# Substitutions in a minibinder against UDP-glucose 4-epimerase

The target is UDP-glucose 4-epimerase from Paraburkholderia, possibly a single domain of it: MTLKGTVDSDTWIVEAVTSPAPQGGFSCHIAIRQRAPEQAVCHAFDHHRTFVTETAAMLDGLREGMLWIDLMNRHAFHVQR

The starting design is an 84-residue minibinder: NKYKGFSLEKFLKVVEKGYLENSDEEFFKIIEKYLKKYGLLRIVLMINPFKAVVKYLKEKGYSKEEIAKELKNGFKNLIEAFLQ

In silico complex, binder last:
Amino acid sequence: MTLKGTVDSDTWIVEAVTSPAPQGGFSCHIAIRQRAPEQAVCHAFDHHRTFVTETAAMLDGLREGMLWIDLMNRHAFHVQR
Amino acid sequence: NKYKGFSLEKFLKVVEKGYLENSDEEFFKIIEKYLKKYGLLRIVLMINPFKAVVKYLKEKGYSKEEIAKELKNGFKNLIEAFLQ
């Protein structure tokens, strides 16, 4: 059983899919894709925390994915000389 | 200036009361307008995930009161993490 959440923007898509954790509670898998031109997965990871509810896991997974995008956007114009 | 005048405590009261007193559709319109008023555009992007939460919890048999509490907790944790 899973809860799935998605955040769409003009440039990226973040998806979080929950799963039960082996020790109890819930975790999620986060995938980030470029919206264009290919929608290829750019980054994916499992959440390092577990949560009491699927809702908490999904929402925090999406937050983590959005933070990753913020970090990448801050470095998007970094140019090696 | 974004975030100026924003109170998390006031917002969370609006979330809980707004959900209890309105249809889902009206509730999310209220929340979107509130968040946009204070420039919390990163949180506006999370409205669709919150719609998925409501749908999911209804399918699981949660009461309106239980869903309102889940929405309040979800917005609280999310906003605290983003605003630091």

All structures and binding effects described here are computed, not measured.

## Step 1: leucine 78 to alanine

Leu78, in helix 4 of the binder, rests against the target's Arg63. With alanine in its place, predicted binding is weaker than that of the template (the best design so far, here the starting one). Ala78 makes no lasting contact with the target, probably because a methyl group cannot reach the aliphatic part of the arginine. Leucine stays.

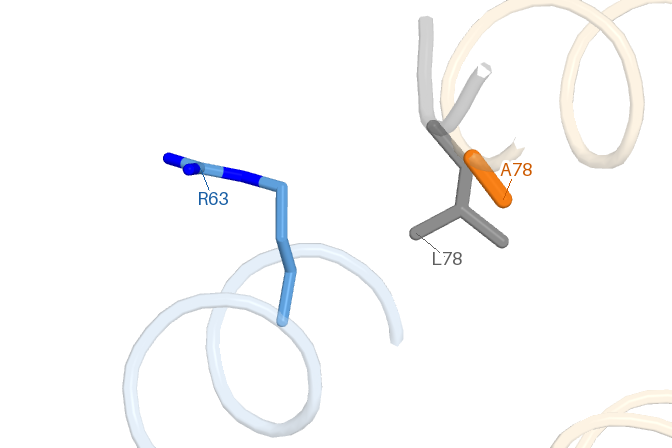
Leucine 78 to alanine beside target Arg63, with the old side chain in gray, the new one in orange and the target in blue. Only one of the repeated predictions is pictured each time, with dashes for its possible hydrogen bonds; the text follows the consensus of the predictions, so the two can differ.

## Step 2: leucine 45 to glutamate and leucine 78 to tyrosine

Binder Leu45, in helix 3, lies against target Trp12 and Met66, while Leu78 meets target Arg63. Judged against the template, glutamate at 45 with tyrosine at 78 confers greatly diminished predicted binding. No reliable bound arrangement emerges. A charge beside nonpolar residues and an oversized ring are both plausible causes, and the step cannot separate them. Neither substitution is kept.

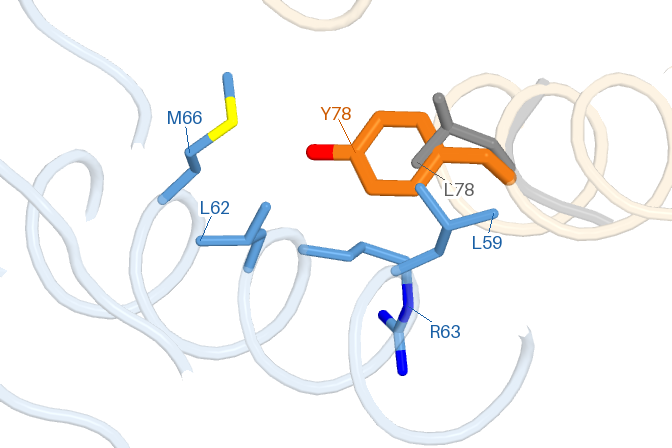
Leucine 78 to tyrosine, overlaid on the earlier pose, with target Leu59, Leu62, Arg63 and Met66.

## Step 3: alanine 81 to aspartate

Binder Ala81, in helix 4, also sits against target Arg63. The modelled effect of aspartate here is a large reduction in target engagement, and the binder's placement becomes uncertain. Although aspartate can pair with arginine, a site that suits a methyl group may lack the room or geometry for a salt bridge. The template keeps alanine.

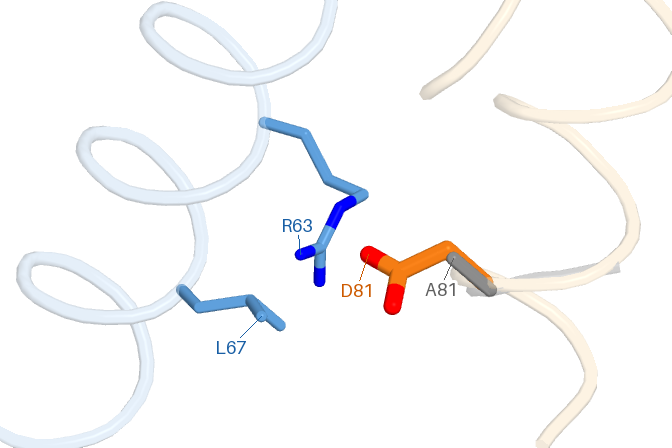
Alanine 81 to aspartate, overlaid on the earlier pose, with target Arg63 and Leu67.

## Step 4: alanine 52 to histidine

Ala52, in binder helix 3, only grazes the target strand residues Leu3 and Lys4. When histidine replaces it, binding is expected to weaken sharply. The complex is no longer confidently modelled. Sparse contact need not mean spare room, and the ring probably crowds the strand. The substitution is dropped.

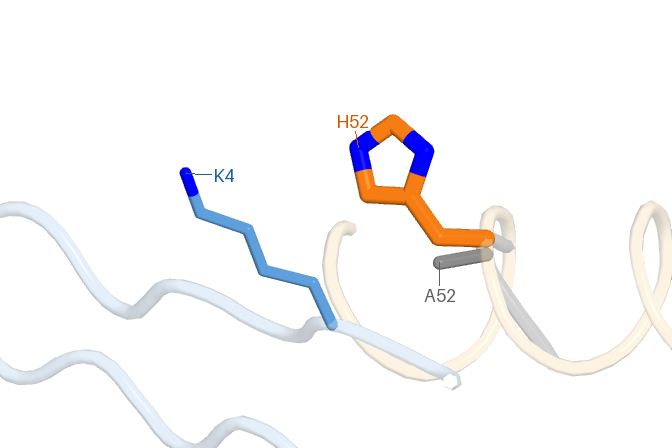
Alanine 52 to histidine, overlaid on the earlier pose, with target Lys4.

## Step 5: leucine 45 to methionine and tyrosine 56 to arginine

In binder helix 3, Leu45 contacts target Trp12 and Met66, while Tyr56 lies across target Met1, Leu3 and Glu54 and hydrogen bonds to that glutamate. The computed verdict on methionine at 45 with arginine at 56 is severely reduced binding, without a dependable pose. Losing the aromatic ring is the more drastic chemical change and the likelier cause, although this step isolates neither substitution. Both are discarded.

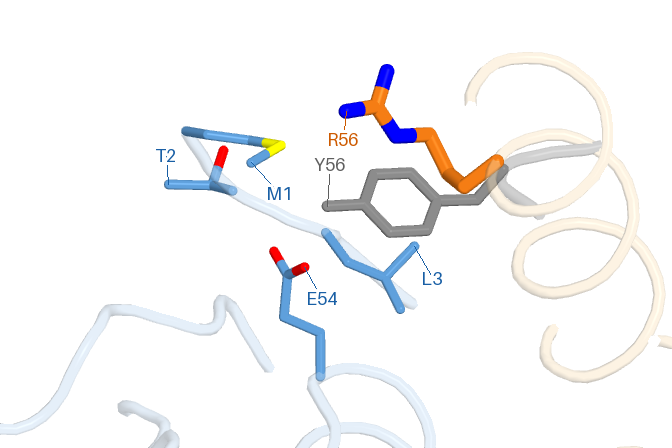
Tyrosine 56 to arginine, overlaid on the earlier pose, with target Met1, Thr2, Leu3 and Glu54.

## Step 6: tyrosine 56 to glutamate and glutamate 70 to arginine

Glutamate now replaces Tyr56 beside target Met1, Leu3 and Glu54, and arginine replaces Glu70, a helix 4 residue that brushes target Thr55. Against the template, the pair is predicted to bind far more weakly, and its new contacts cannot be assigned. Glu56 may both forfeit the ring's packing and repel target Glu54, but the charge reversal at 70 could contribute. The template is unchanged.

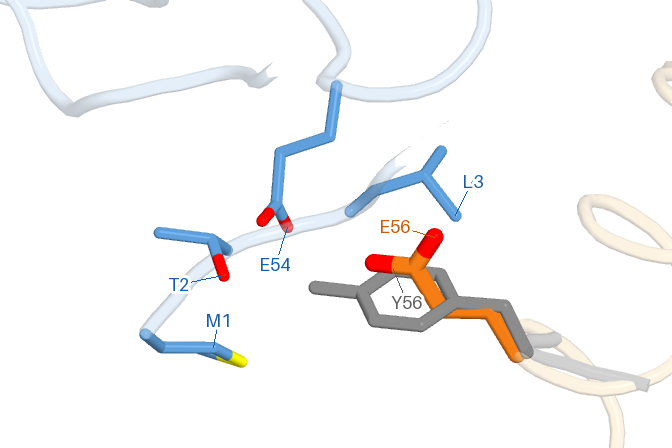
Tyrosine 56 to glutamate, overlaid on the earlier pose, with target Met1, Thr2, Leu3 and Glu54.

## Step 7: lysine 60 to alanine

Lys60, in binder helix 3, leans on the target's Met1. Judged against the template, alanine confers essentially no change in predicted binding. Ala60 has no persistent target partner, which suggests that this packing alone contributes little. The template retains lysine.

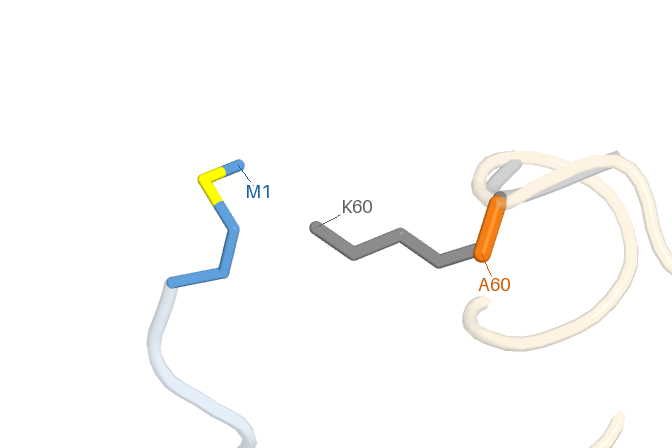
Lysine 60 to alanine, with target Met1.

## Step 8: valine 53 to serine

Binder Val53, in helix 3, nestles against Thr55 and Leu59 on the target's helical surface. Serine at this position greatly reduces modelled target engagement, leaving no trustworthy placement for the binder. A smaller, polar side chain probably cannot replace the hydrophobic packing of valine's branched one. Valine remains.

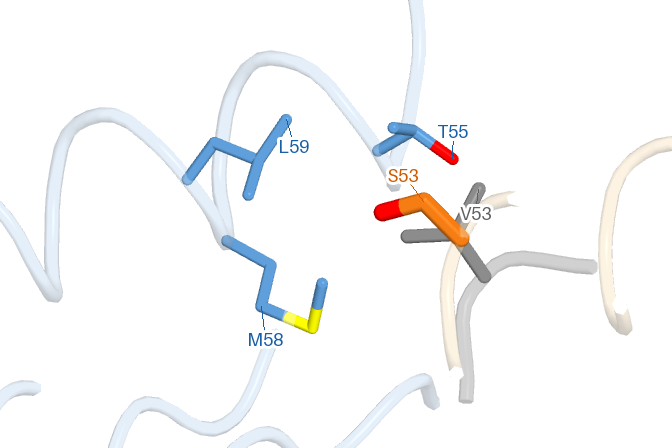
Valine 53 to serine, with target Thr55, Met58 and Leu59.

## Step 9: valine 53 to phenylalanine and tyrosine 56 to tryptophan

This step enlarges both Val53, which meets target Thr55 and Leu59, and Tyr56, which meets target Met1, Leu3 and Glu54. When phenylalanine and tryptophan are introduced together, binding is expected to weaken greatly. The bound arrangement is again uncertain. Either ring could overfill its site, and tryptophan also lacks tyrosine's hydroxyl, so the cause is unresolved. Neither is carried forward.

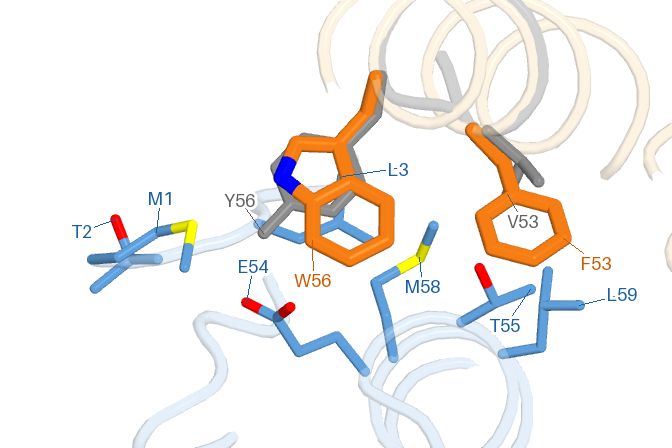
Valine 53 to phenylalanine and tyrosine 56 to tryptophan, overlaid on the earlier pose, with target Met1, Leu3, Glu54, Thr55 and Leu59.

## Step 10: leucine 57 to histidine

Leu57, in binder helix 3, makes only glancing contact with target Thr55. The predicted verdict on histidine is improved binding, and this variant becomes the template.

His57 itself still only skims Thr55. Elsewhere, binder Tyr56 gains packing against target Thr2, and binder Glu70 now both presses against target Thr55 and hydrogen bonds to it. The benefit therefore seems indirect: a more polar residue at the edge of the interface may help its neighbours settle against the target.

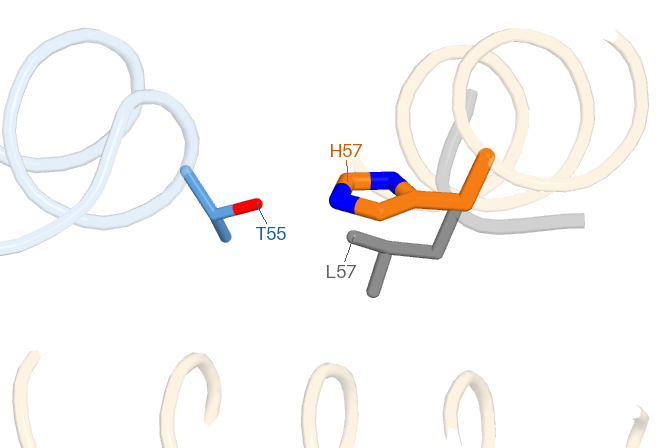
Leucine 57 to histidine, with target Thr55.

## Step 11: proline 49 to alanine and alanine 52 to serine

In binder helix 3, Pro49 contacts target Val7, Met58 and Leu62, and Ala52 lightly touches target Leu3 and Lys4. With alanine at 49 and serine at 52, predicted binding is stronger than the template's, and both substitutions are carried forward.

Ala49 keeps only Met58, while Ser52 grazes target Leu3, Lys4 and Gly5. Packing is also lost between binder Leu45 and target Met66, and between binder Glu70 and target Thr55, so these contacts do not explain the gain. Removing proline may regularize the helix, and serine offers a small hydrogen-bonding group to the strand, but neither can be credited alone.

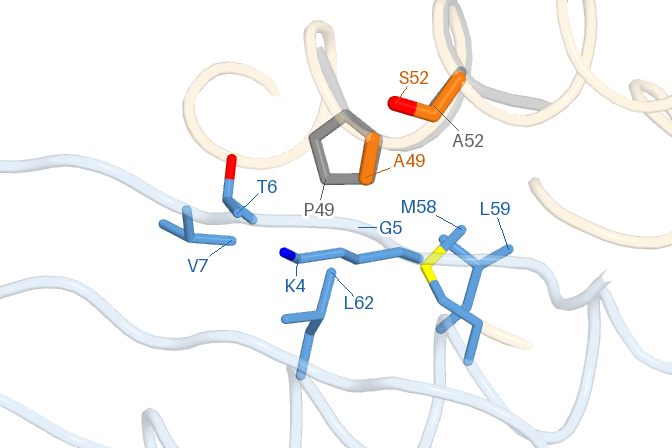
Proline 49 to alanine and alanine 52 to serine, with target Lys4, Gly5, Val7, Met58 and Leu62.

## Step 12: lysine 60 to tyrosine

In the current template, binder Lys60 forms a salt bridge with target Glu54 as well as touching Met1. Judged against this template, tyrosine confers diminished predicted binding, so lysine stays.

Tyr60 preserves the Met1 contact but cannot form the ion pair, and renewed packing of binder Glu70 against target Thr55 does not compensate. The lost salt bridge is the likely cause. This fits the tolerance of alanine in step 7, when the template had no such bridge to lose.

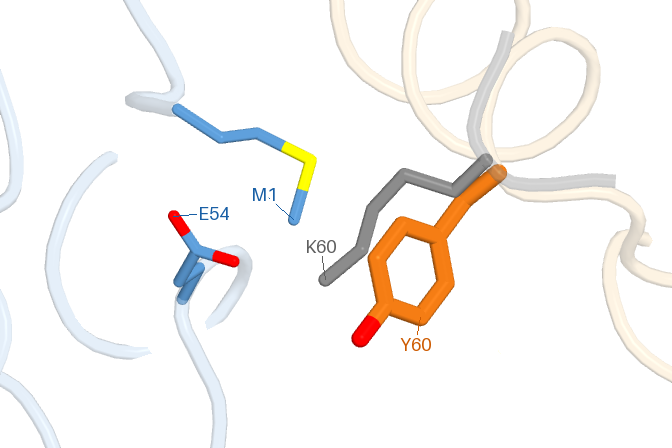
Lysine 60 to tyrosine, with target Met1 and Glu54.

## Step 13: methionine 46 to tyrosine

Met46, in binder helix 3, lies against target Leu59 and Leu62. The modelled effect of tyrosine is improved target engagement, and the variant becomes the template.

Tyr46 keeps Leu62, gives up Leu59 and reaches target Val7 and Arg63, while binder Arg42 and Phe82 lose their packing against target Met66. A broad, rigid ring spanning the target's strand and helix may be worth more than the contacts surrendered.

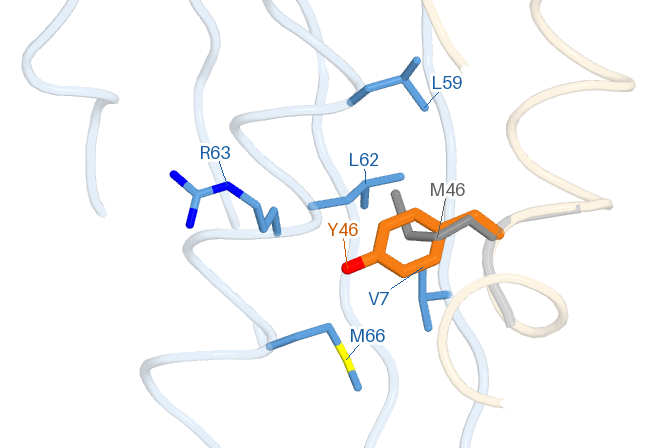
Methionine 46 to tyrosine, with target Val7, Leu59, Leu62, Arg63 and Met66.

## Step 14: serine 52 to tyrosine

In this template, binder Ser52 hydrogen bonds to the backbone of target Lys4. When tyrosine replaces it, binding is expected to weaken substantially. The binder adopts a different pose, with Tyr52 against target Phe45 and Trp68. As with histidine in step 4, a ring probably cannot fit beside the strand, so the new contacts likely reflect displacement from the original site. Serine is kept.

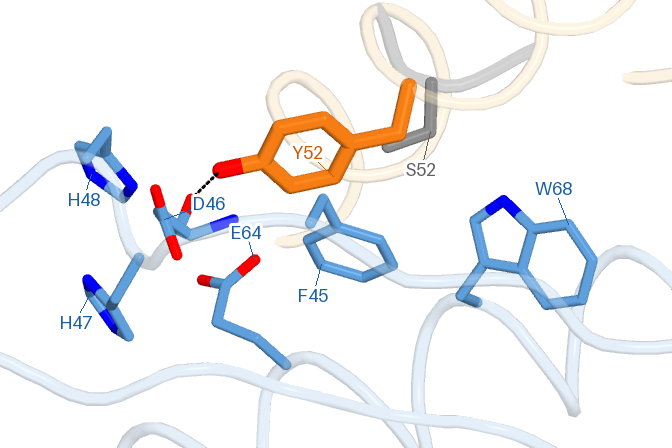
Serine 52 to tyrosine, with the old binder overlaid on the new pose, near target Phe45, Asp46, His47, His48, Glu64 and Trp68.

## Step 15: tyrosine 46 to aspartate

Binder Tyr46 spans target Val7, Leu62 and Arg63. The computed verdict on aspartate is greatly reduced binding, with no credible bound structure. Despite the nearby arginine, a short, charged side chain probably leaves the valine and leucine uncovered and is costly to strip of water. Tyrosine remains.

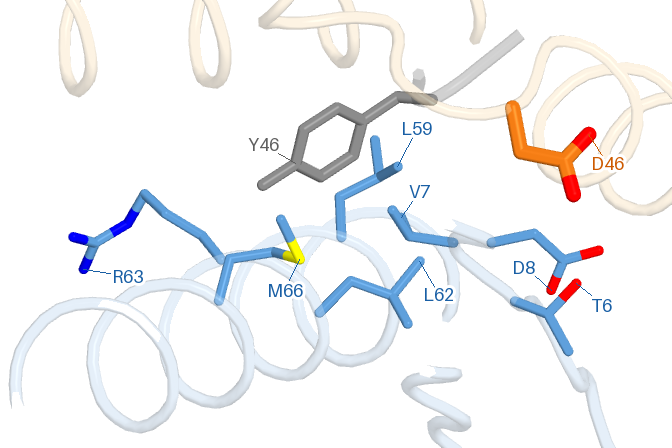
Tyrosine 46 to aspartate, overlaid on the earlier pose, with target Val7, Leu59, Leu62, Arg63 and Met66.

## Step 16: leucine 45 to methionine

Binder Leu45 now only brushes target Thr6, Val7, Asp8 and Met66. With methionine here, predicted binding is about equivalent to the template's, and leucine is retained. Met45 settles against target Val7, Trp12 and Met66, but the cost of ordering a flexible side chain may offset the closer fit. Its tolerance points to arginine at 56 as the problem in step 5, although the templates differ.

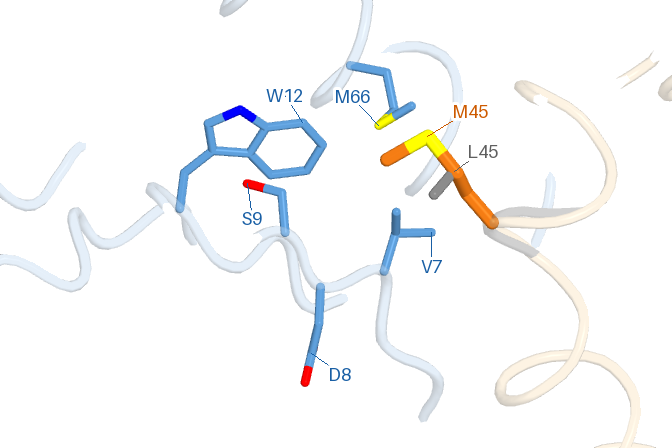
Leucine 45 to methionine, with target Val7, Asp8, Ser9, Trp12 and Met66.

## The final design and what the target favors

The best design is the template from step 13, which is predicted to bind far better than the starting one. It combines methionine 46 to tyrosine, proline 49 to alanine, alanine 52 to serine and leucine 57 to histidine.

Its sequence is: NKYKGFSLEKFLKVVEKGYLENSDEEFFKIIEKYLKKYGLLRIVLYINAFKSVVKYHKEKGYSKEEIAKELKNGFKNLIEAFLQ

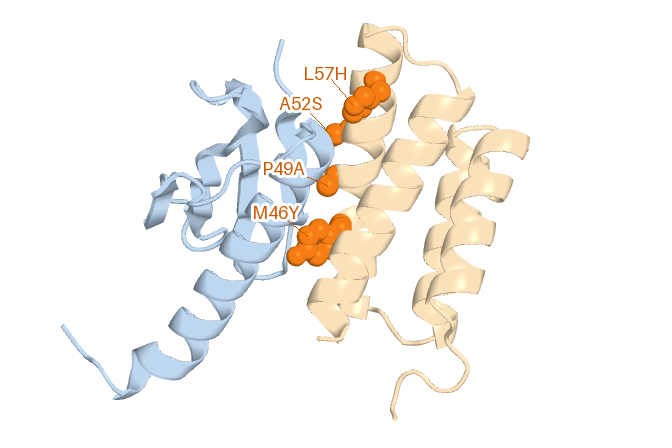
The whole final complex, with the target in pale blue, the binder in pale orange and the side chains that differ from the start as orange spheres.

The predictions favor an interface carried mainly by binder helix 3, with well-fitted hydrophobic or aromatic side chains at its center. Tyr46 covers target Val7, Leu62 and Arg63, while Ala49, Phe50 and Val53 meet target Met58, Leu59 and Thr55, respectively. Position 52 suits a small residue, such as serine bonding to the target's Lys4 backbone. Tyrosine at 56 supplies both a ring for the target's first residues and a hydrogen bond to its Glu54.

Around this center, the favored design pairs binder Arg42 with target Asp70, Lys60 with target Glu54, and Glu70 with target Thr55, the last apparently helped by histidine at 57. In helix 4, Leu78 and the small Ala81 offer nonpolar surfaces to target Arg63. Binder position 45 accepts leucine or methionine.

The predictions disfavor rings at binder position 52, serine at 53, shortening Leu78, and replacing Lys60 once its salt bridge has formed. Aspartate fares poorly at both 46 and 81, even with a target arginine close by. Replacing Tyr56 also appears risky, although it is only ever tested alongside another substitution.